The binder covers a surface of strands and loops on a PemK/MazF family toxin from an Actinomycetota type II toxin-antitoxin system. This surface mixes nonpolar side chains with polar and charged ones. The binder is an antibody Fv, and its residues are marked VH or VL. Numbering runs sequentially along each chain and follows no antibody scheme. All structures and binding outcomes here are computed predictions, and none comes from an assay.

Target sequence: MVGDERTANSRLAERGGWRLVARGEIWWSDDEVLGRRPVLVLSRDAVLPALQRPLVAPLTTRIRDLPTEVVVDVDDGLPQPCVVSLDNVQPLSIALLVERITALSPERMAAVCRALGVATSC

Starting Fv: VH: QVQLVQSGAEVKKPGSSVKVSCKASGYDSDVNWIHWVRQAPGQGLEWMGEIYISYGKADYNQRFKGRVTITADESTSTAYMELSSLRSEDTAVYYCARRYDDKVERSDIWGQGTLVTVSS VL: DIVMTQTPLSLSVTPGQPASISCRSSQSLVDMFGRTHLHWYLQKPGQSPQLLIYEASNRASGVPDRFSGSGSGTDFTLKISRVEAEDVGVYYCMQDFSSSLTFGQGTKLEIK

Modelled complex:
Amino acid sequence: MVGDERTANSRLAERGGWRLVARGEIWWSDDEVLGRRPVLVLSRDAVLPALQRPLVAPLTTRIRDLPTEVVVDVDDGLPQPCVVSLDNVQPLSIALLVERITALSPERMAAVCRALGVATSC
Amino acid sequence: QVQLVQSGAEVKKPGSSVKVSCKASGYDSDVNWIHWVRQAPGQGLEWMGEIYISYGKADYNQRFKGRVTITADESTSTAYMELSSLRSEDTAVYYCARRYDDKVERSDIWGQGTLVTVSS
Amino acid sequence: DIVMTQTPLSLSVTPGQPASISCRSSQSLVDMFGRTHLHWYLQKPGQSPQLLIYEASNRASGVPDRFSGSGSGTDFTLKISRVEAEDVGVYYCMQDFSSSLTFGQGTKLEIK
Repeated sequence: MVGDERTANSRLAERGGWRLVARGEIWWSDDEVLGRRPVLVLSRDAVLPALQRPLVAPLTTRIRDLPTEVVVDVDDGLPQPCVVSLDNVQPLSIALLVERITALSPERMAAVCRALGVATSC
Repeated sequence: QVQLVQSGAEVKKPGSSVKVSCKASGYDSDVNWIHWVRQAPGQGLEWMGEIYISYGKADYNQRFKGRVTITADESTSTAYMELSSLRSEDTAVYYCARRYDDKVERSDIWGQGTLVTVSS
Repeated sequence: DIVMTQTPLSLSVTPGQPASISCRSSQSLVDMFGRTHLHWYLQKPGQSPQLLIYEASNRASGVPDRFSGSGSGTDFTLKISRVEAEDVGVYYCMQDFSSSLTFGQGTKLEIK
């Protein structure tokens, strides 16, 4: 059974539409409600291999300088500055995460966590 | 159903100020973004600014910077637009609106409009 | 500010006939995600504006399918396949690409 954890995750990915995603990654989503836009994966890595609807935060190009927004830019792997919106965290079907764009640094994810704390009054 | 209800019509003298209110009522927790748009008689629409009610963060059209102040009271879900140093050219219908949000596909909700008449 | 230019400024249409309104922006309204920040509004006589089309081509809730939007970059078109009496009013394009929102001048639609 050693390796079955990684093998089980691979089998889930191979059974159609499922992708291996990690917390802190930004993916193109293809959701009818959100439209085609990047989202940041927030759910913790320990549950992601089995999770059908991870929590995500959408990216937007309208920067409003809210305490619940985290600016991401070329240093993070985006073509231009934009923001992660923590006021709009929602579950999203993992099958709708269609293409990986980049992964945020631990420092950037710390800023995301602080902004999420503001958004949830934690 | 969410509604945006504005304060009533006002008649003002040049040089004075006006404060128009816009109250969100009904079920909907996402009326945090309120825009202000005015329309002079026989003219088009002109954006004045916006506010995120929860954080009181306002952004303005530079054409009005220094004369317009947009504020909010989160506890009553009410936004306010105050225009100072009024001139006859400020005679217009003033609308508030919760606009479509590009992060969530929602329809617009517009207030009924508030006529402000500036005459001596 | 991004300048929005509409043509025509006035349009008189026989009921049942098509109508087409153009909007041109002074710069591209397409963001780095490929989304288009161009929207269409109708203001019927005596009413507040109402959203018809968002992001160039998507009909807002409750908008009949005779309304369609198209275009990309800087040139946009609103089409009404068959004009009805309830379509009378002023049509505005609007951009929210920049932090300062701007509207076109409006196109008044009347029935012959």

Each variant is compared with the template, the best design up to that point, beginning with the starting Fv.

VL M32R is predicted to be a large regression from the template. The methionine, in CDR-L1, rests against target T61, P79, Q80 and C82. With arginine, the Fv cannot be placed reliably on the target, so its new contacts are unknown. A long, charged side chain probably fits poorly where a neutral one packs closely.

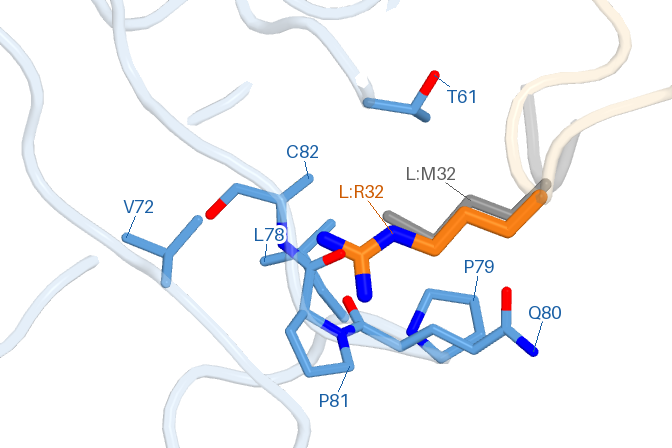
VL M32R is overlaid on the template's pose near target T61, P79, Q80 and C82, with the old side chain gray, the new one orange and target residues blue. Each close-up shows one of several predicted models, with close polar atoms joined by dashes; the text counts only contacts that most of the models share.

VL M32I weakens predicted binding. Isoleucine keeps the contacts with target T61 and Q80 but loses P79 and C82. Nonpolar character alone therefore seems insufficient: the shorter, branched side chain probably lacks the reach and flexibility of methionine.

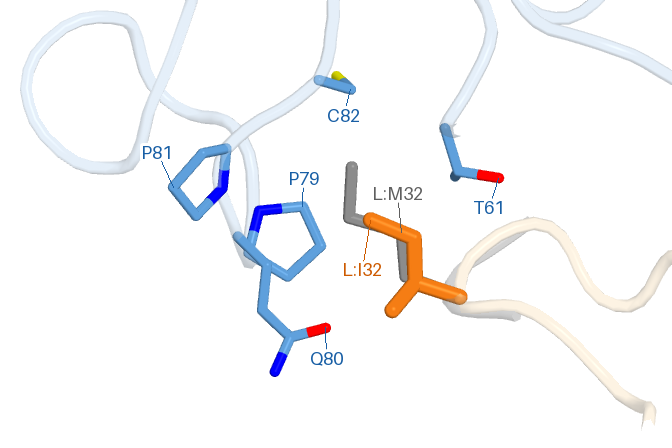
VL M32I is shown with target T61, P79, Q80 and C82.

VL R35K makes modelled binding weaker. The CDR-L1 arginine hydrogen-bonds to the backbone of target L34 and R36 and lies against target R37, despite their shared positive charge. Lysine loses the bonds and the packing while staying near R37, so it appears to keep the repulsion without the compensating contacts.

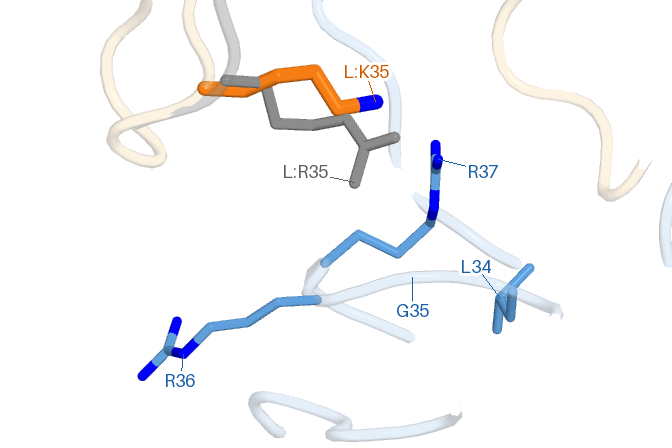
VL R35K is shown beside target L34, G35, R36 and R37.

Under VH D102E, computed affinity is essentially unmoved, and the template keeps aspartate. This CDR-H3 residue only grazes target L34 and R37, whereas the longer glutamate forms a hydrogen bond to target T60. The new bond may do little more than replace bonds to water.

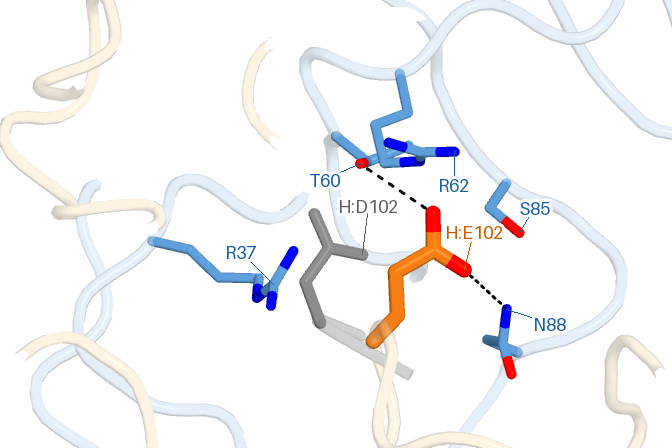
VH D102E is shown with target R37, T60, R62, S85 and N88.

The VL L101I variant's affinity is estimated to be close to that of the template, and the mutation is not kept. The CDR-L3 leucine has only marginal contact with target R62, and isoleucine has no persistent partner on the target. A conservative exchange at the rim plausibly has little to gain or lose.

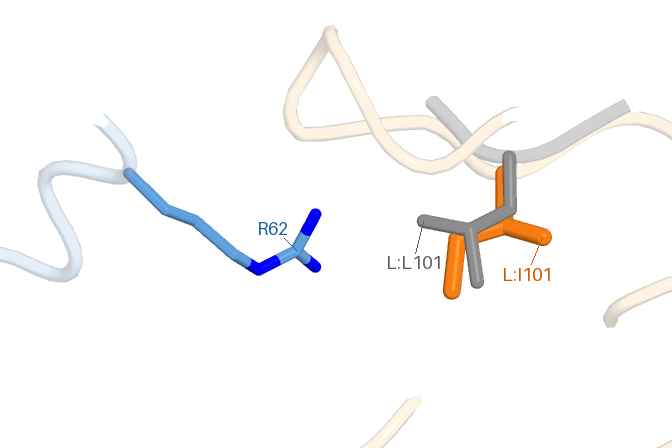
VL L101I is shown near target R62.

For VL F33A, the prediction is a steep regression from the template. The CDR-L1 phenylalanine sits among target W28, P38, L59, T60, T61 and C82, a largely nonpolar patch. Alanine removes the ring and yields no dependable binding geometry, which suggests that this packing anchors the Fv.

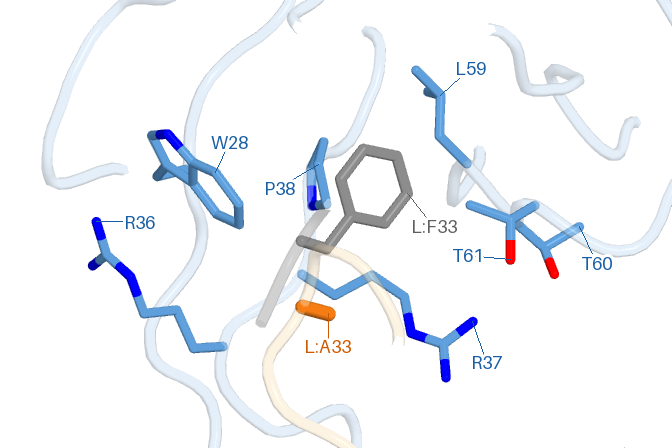
VL F33A is shown with target W28, P38, L59, T60 and T61.

VL F33R is expected to weaken binding greatly. No credible arrangement of the complex emerges to replace the ring's packing around target W28, P38 and L59. Arginine has bulk, but it would bring a charge into nonpolar surroundings close to target R36 and R37, which is probably costly.

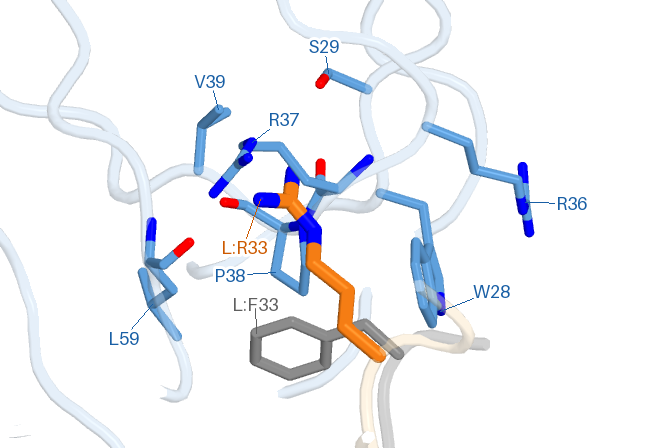
VL F33R is overlaid on the template's pose near target W28, R36, R37, P38 and L59.

VL F33L makes predicted binding much weaker. Leucine preserves hydrophobicity, yet the placement of the Fv becomes uncertain. The patch formed by target W28, P38, L59 and their neighbours may need the broad, flat face of a ring, which a smaller aliphatic side chain cannot supply.

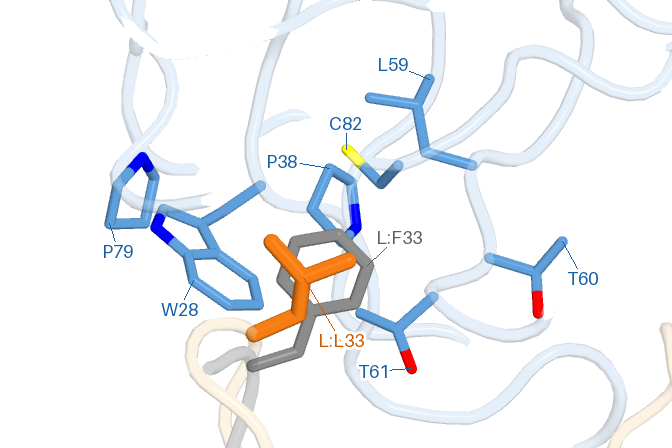
VL F33L is shown with target W28, P38, L59, T61 and C82.

Under VL F33Y, modelled affinity falls sharply. Tyrosine keeps the ring and adds only a hydroxyl, but it too leaves the binding geometry unresolved. The hydroxyl may crowd the patch around target L59 or become buried without a partner. Size, shape and polarity all appear to matter here.

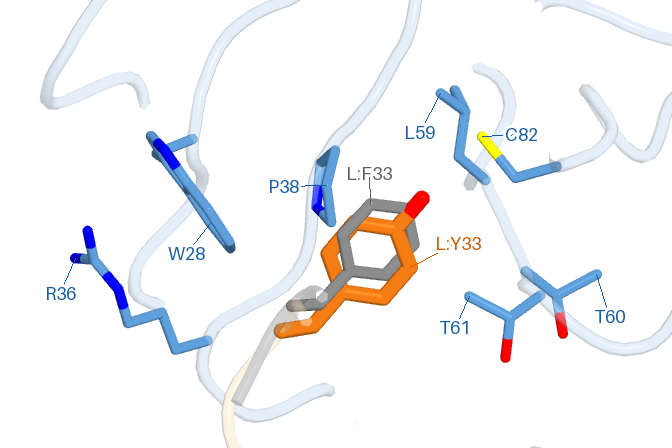
VL F33Y is shown with target W28, R36, P38, L59 and C82.

The affinity of the VH V104Q variant is estimated to be about that of the template, so valine stays. This CDR-H3 residue brushes target N88, while glutamine brushes target V33, L34 and Q90. Trading one light contact for others seems to leave the balance unchanged.

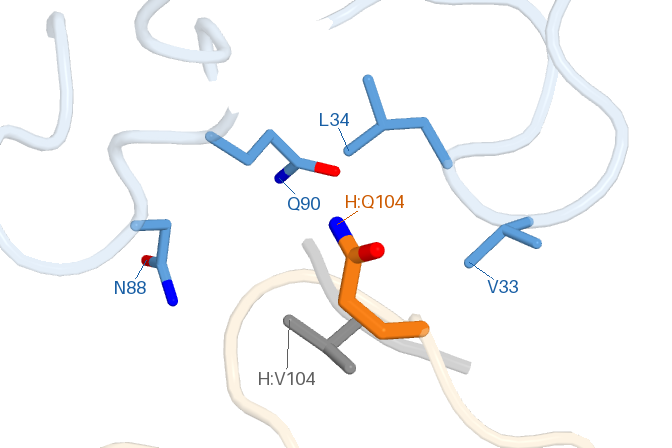
VH V104Q is shown with target V33, L34, N88 and Q90.

VH Y55R registers as a predicted regression from the template. The CDR-H2 tyrosine lies along target L66, P67 and T68 and hydrogen-bonds to target D87. Arginine keeps L66 and forms a salt bridge with D87, but gives up P67 and T68. Elsewhere, VH Y52 gains packing against target D87, and VH K103 loses it against target N88. The salt bridge apparently does not repay the loss of the ring's contacts with the loop.

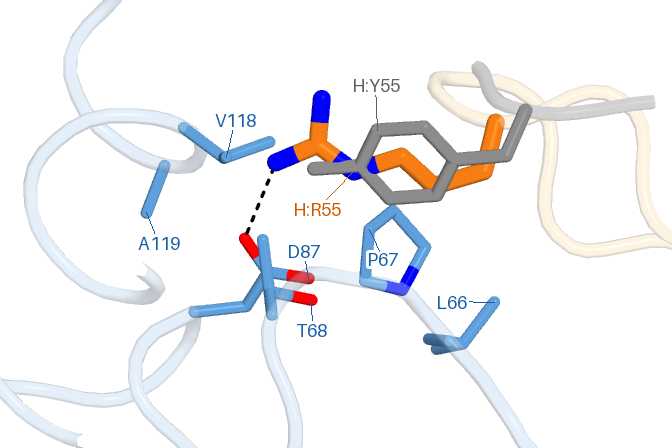
VH Y55R is shown with target L66, P67, T68 and D87.

VH Y55F improves predicted binding and enters the template. Phenylalanine retains target P67 and T68 and reaches V118 on a target helix, while losing the L66 contact and the hydrogen bond to D87. Removing the hydroxyl may let the ring settle against the nonpolar valine. Together with the arginine result, this suggests that ring packing matters more at this position than a polar link to D87.

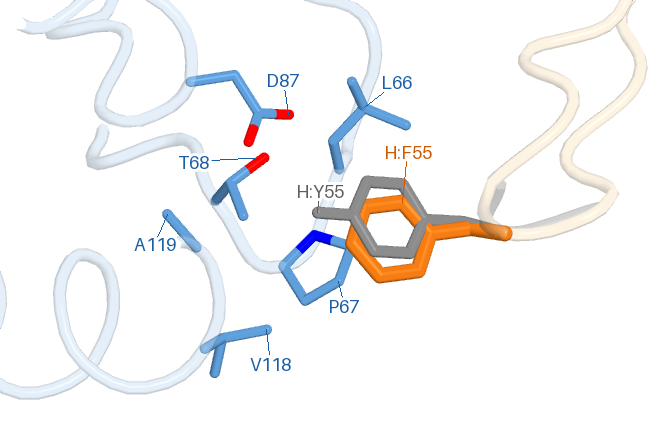
VH Y55F is shown with target L66, P67, T68, D87 and V118.

VL F33G makes computed binding far weaker than that of the new template. Glycine leaves no side chain to cover target W28, P38 and L59, and the complex has no trustworthy model. Added flexibility in CDR-L1 may compound the lost packing.

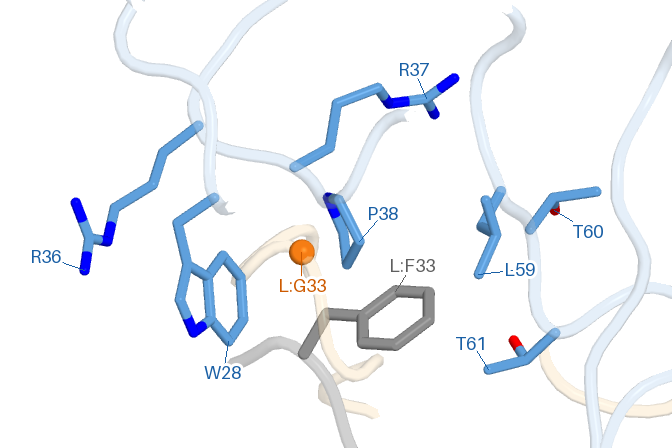
VL F33G is shown with target W28, P38, L59, T60 and T61.

Under VH R99M, predicted affinity moves upward, and the mutation joins VH Y55F in the template. Neither arginine nor methionine at this CDR-H3 position makes lasting contact with the target. Elsewhere, VL D96 gains a salt bridge with target R62, while target R37 loses both a salt bridge it has with VH D102 in the preceding template and its packing with VL R35. These mixed changes do not clearly explain the gain. One possibility is that removing a positive charge helps the Fv approach an arginine-rich surface.

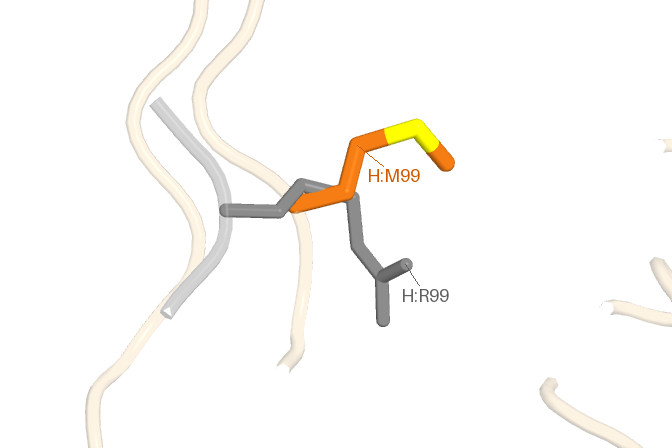
VH R99M is shown with no target residue close enough to be drawn.

The VL F33A variant of this updated template has an estimated affinity far below that of its parent. Phenylalanine here contacts target W28, P38, L59, T61 and C82, and alanine again leaves the Fv without a reliable placement. The gains in VH do not appear to relieve the dependence on this ring.

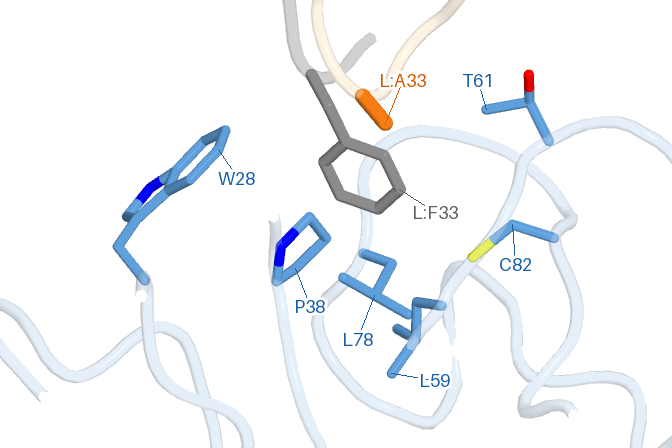
VL F33A is overlaid on the template's pose near target W28, P38, L59, T61, L78 and C82.

VL R35I is a predicted improvement on the template and is kept. In this template, the arginine hydrogen-bonds to the backbone of target R36 and holds its charge near target R37 without packing against it. Isoleucine gives up the bond, removes the charge and rests against R37. In addition, VL E55 gains a salt bridge with target R37, and VH V104 gains packing against target N88. Although lysine is assessed on an earlier template, the two results fit one reading: losing the backbone bonding is acceptable when the repulsion also goes and packing takes its place.

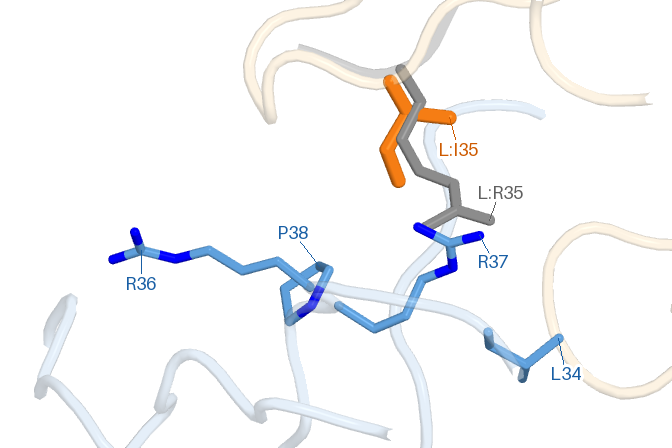
VL R35I is shown with target L34, R36, R37 and P38.

The best design overall is VH Y55F + VH R99M + VL R35I. It is predicted to bind far better than the starting Fv, and its interface is modelled with confidence.

Final Fv: VH: QVQLVQSGAEVKKPGSSVKVSCKASGYDSDVNWIHWVRQAPGQGLEWMGEIYISFGKADYNQRFKGRVTITADESTSTAYMELSSLRSEDTAVYYCARMYDDKVERSDIWGQGTLVTVSS VL: DIVMTQTPLSLSVTPGQPASISCRSSQSLVDMFGITHLHWYLQKPGQSPQLLIYEASNRASGVPDRFSGSGSGTDFTLKISRVEAEDVGVYYCMQDFSSSLTFGQGTKLEIK

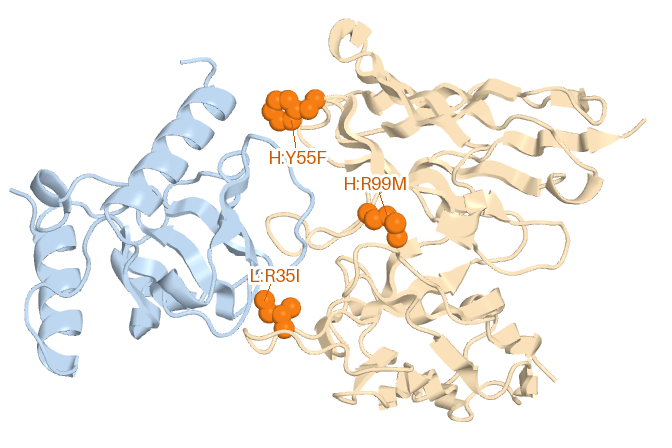
The whole final complex is shown with the target pale blue, the binder pale orange and the side chains that differ from the start as orange spheres.

Against this target, the predictions favor closely fitted nonpolar side chains in two places. In CDR-L1, they favor phenylalanine at VL 33, against target W28, P38, L59, T61, L78 and C82, and methionine at VL 32, reaching target P79 and C82. In CDR-H2, they favor phenylalanine at VH 55, against target P67, T68 and V118. Around these, the model retains contacts whose importance no mutation tests: VH W33, E50 and K57 engage target R64, VH Y52 bonds to target D87, and VL D31 and D96 bond to target T61 and R62, respectively.

The predictions also favor neutral, nonpolar residues over arginine at VL 35 and VH 99, with the acidic VL E55 pairing with target R37. They argue against shrinking VL F33 or making it more polar, against the branched isoleucine at VL 32, and against positive charge at any of these CDR-L1 or CDR-H2 packing positions. Exchanges at lightly contacting positions offer little, and a new hydrogen bond or salt bridge is not in itself a sign of stronger predicted binding.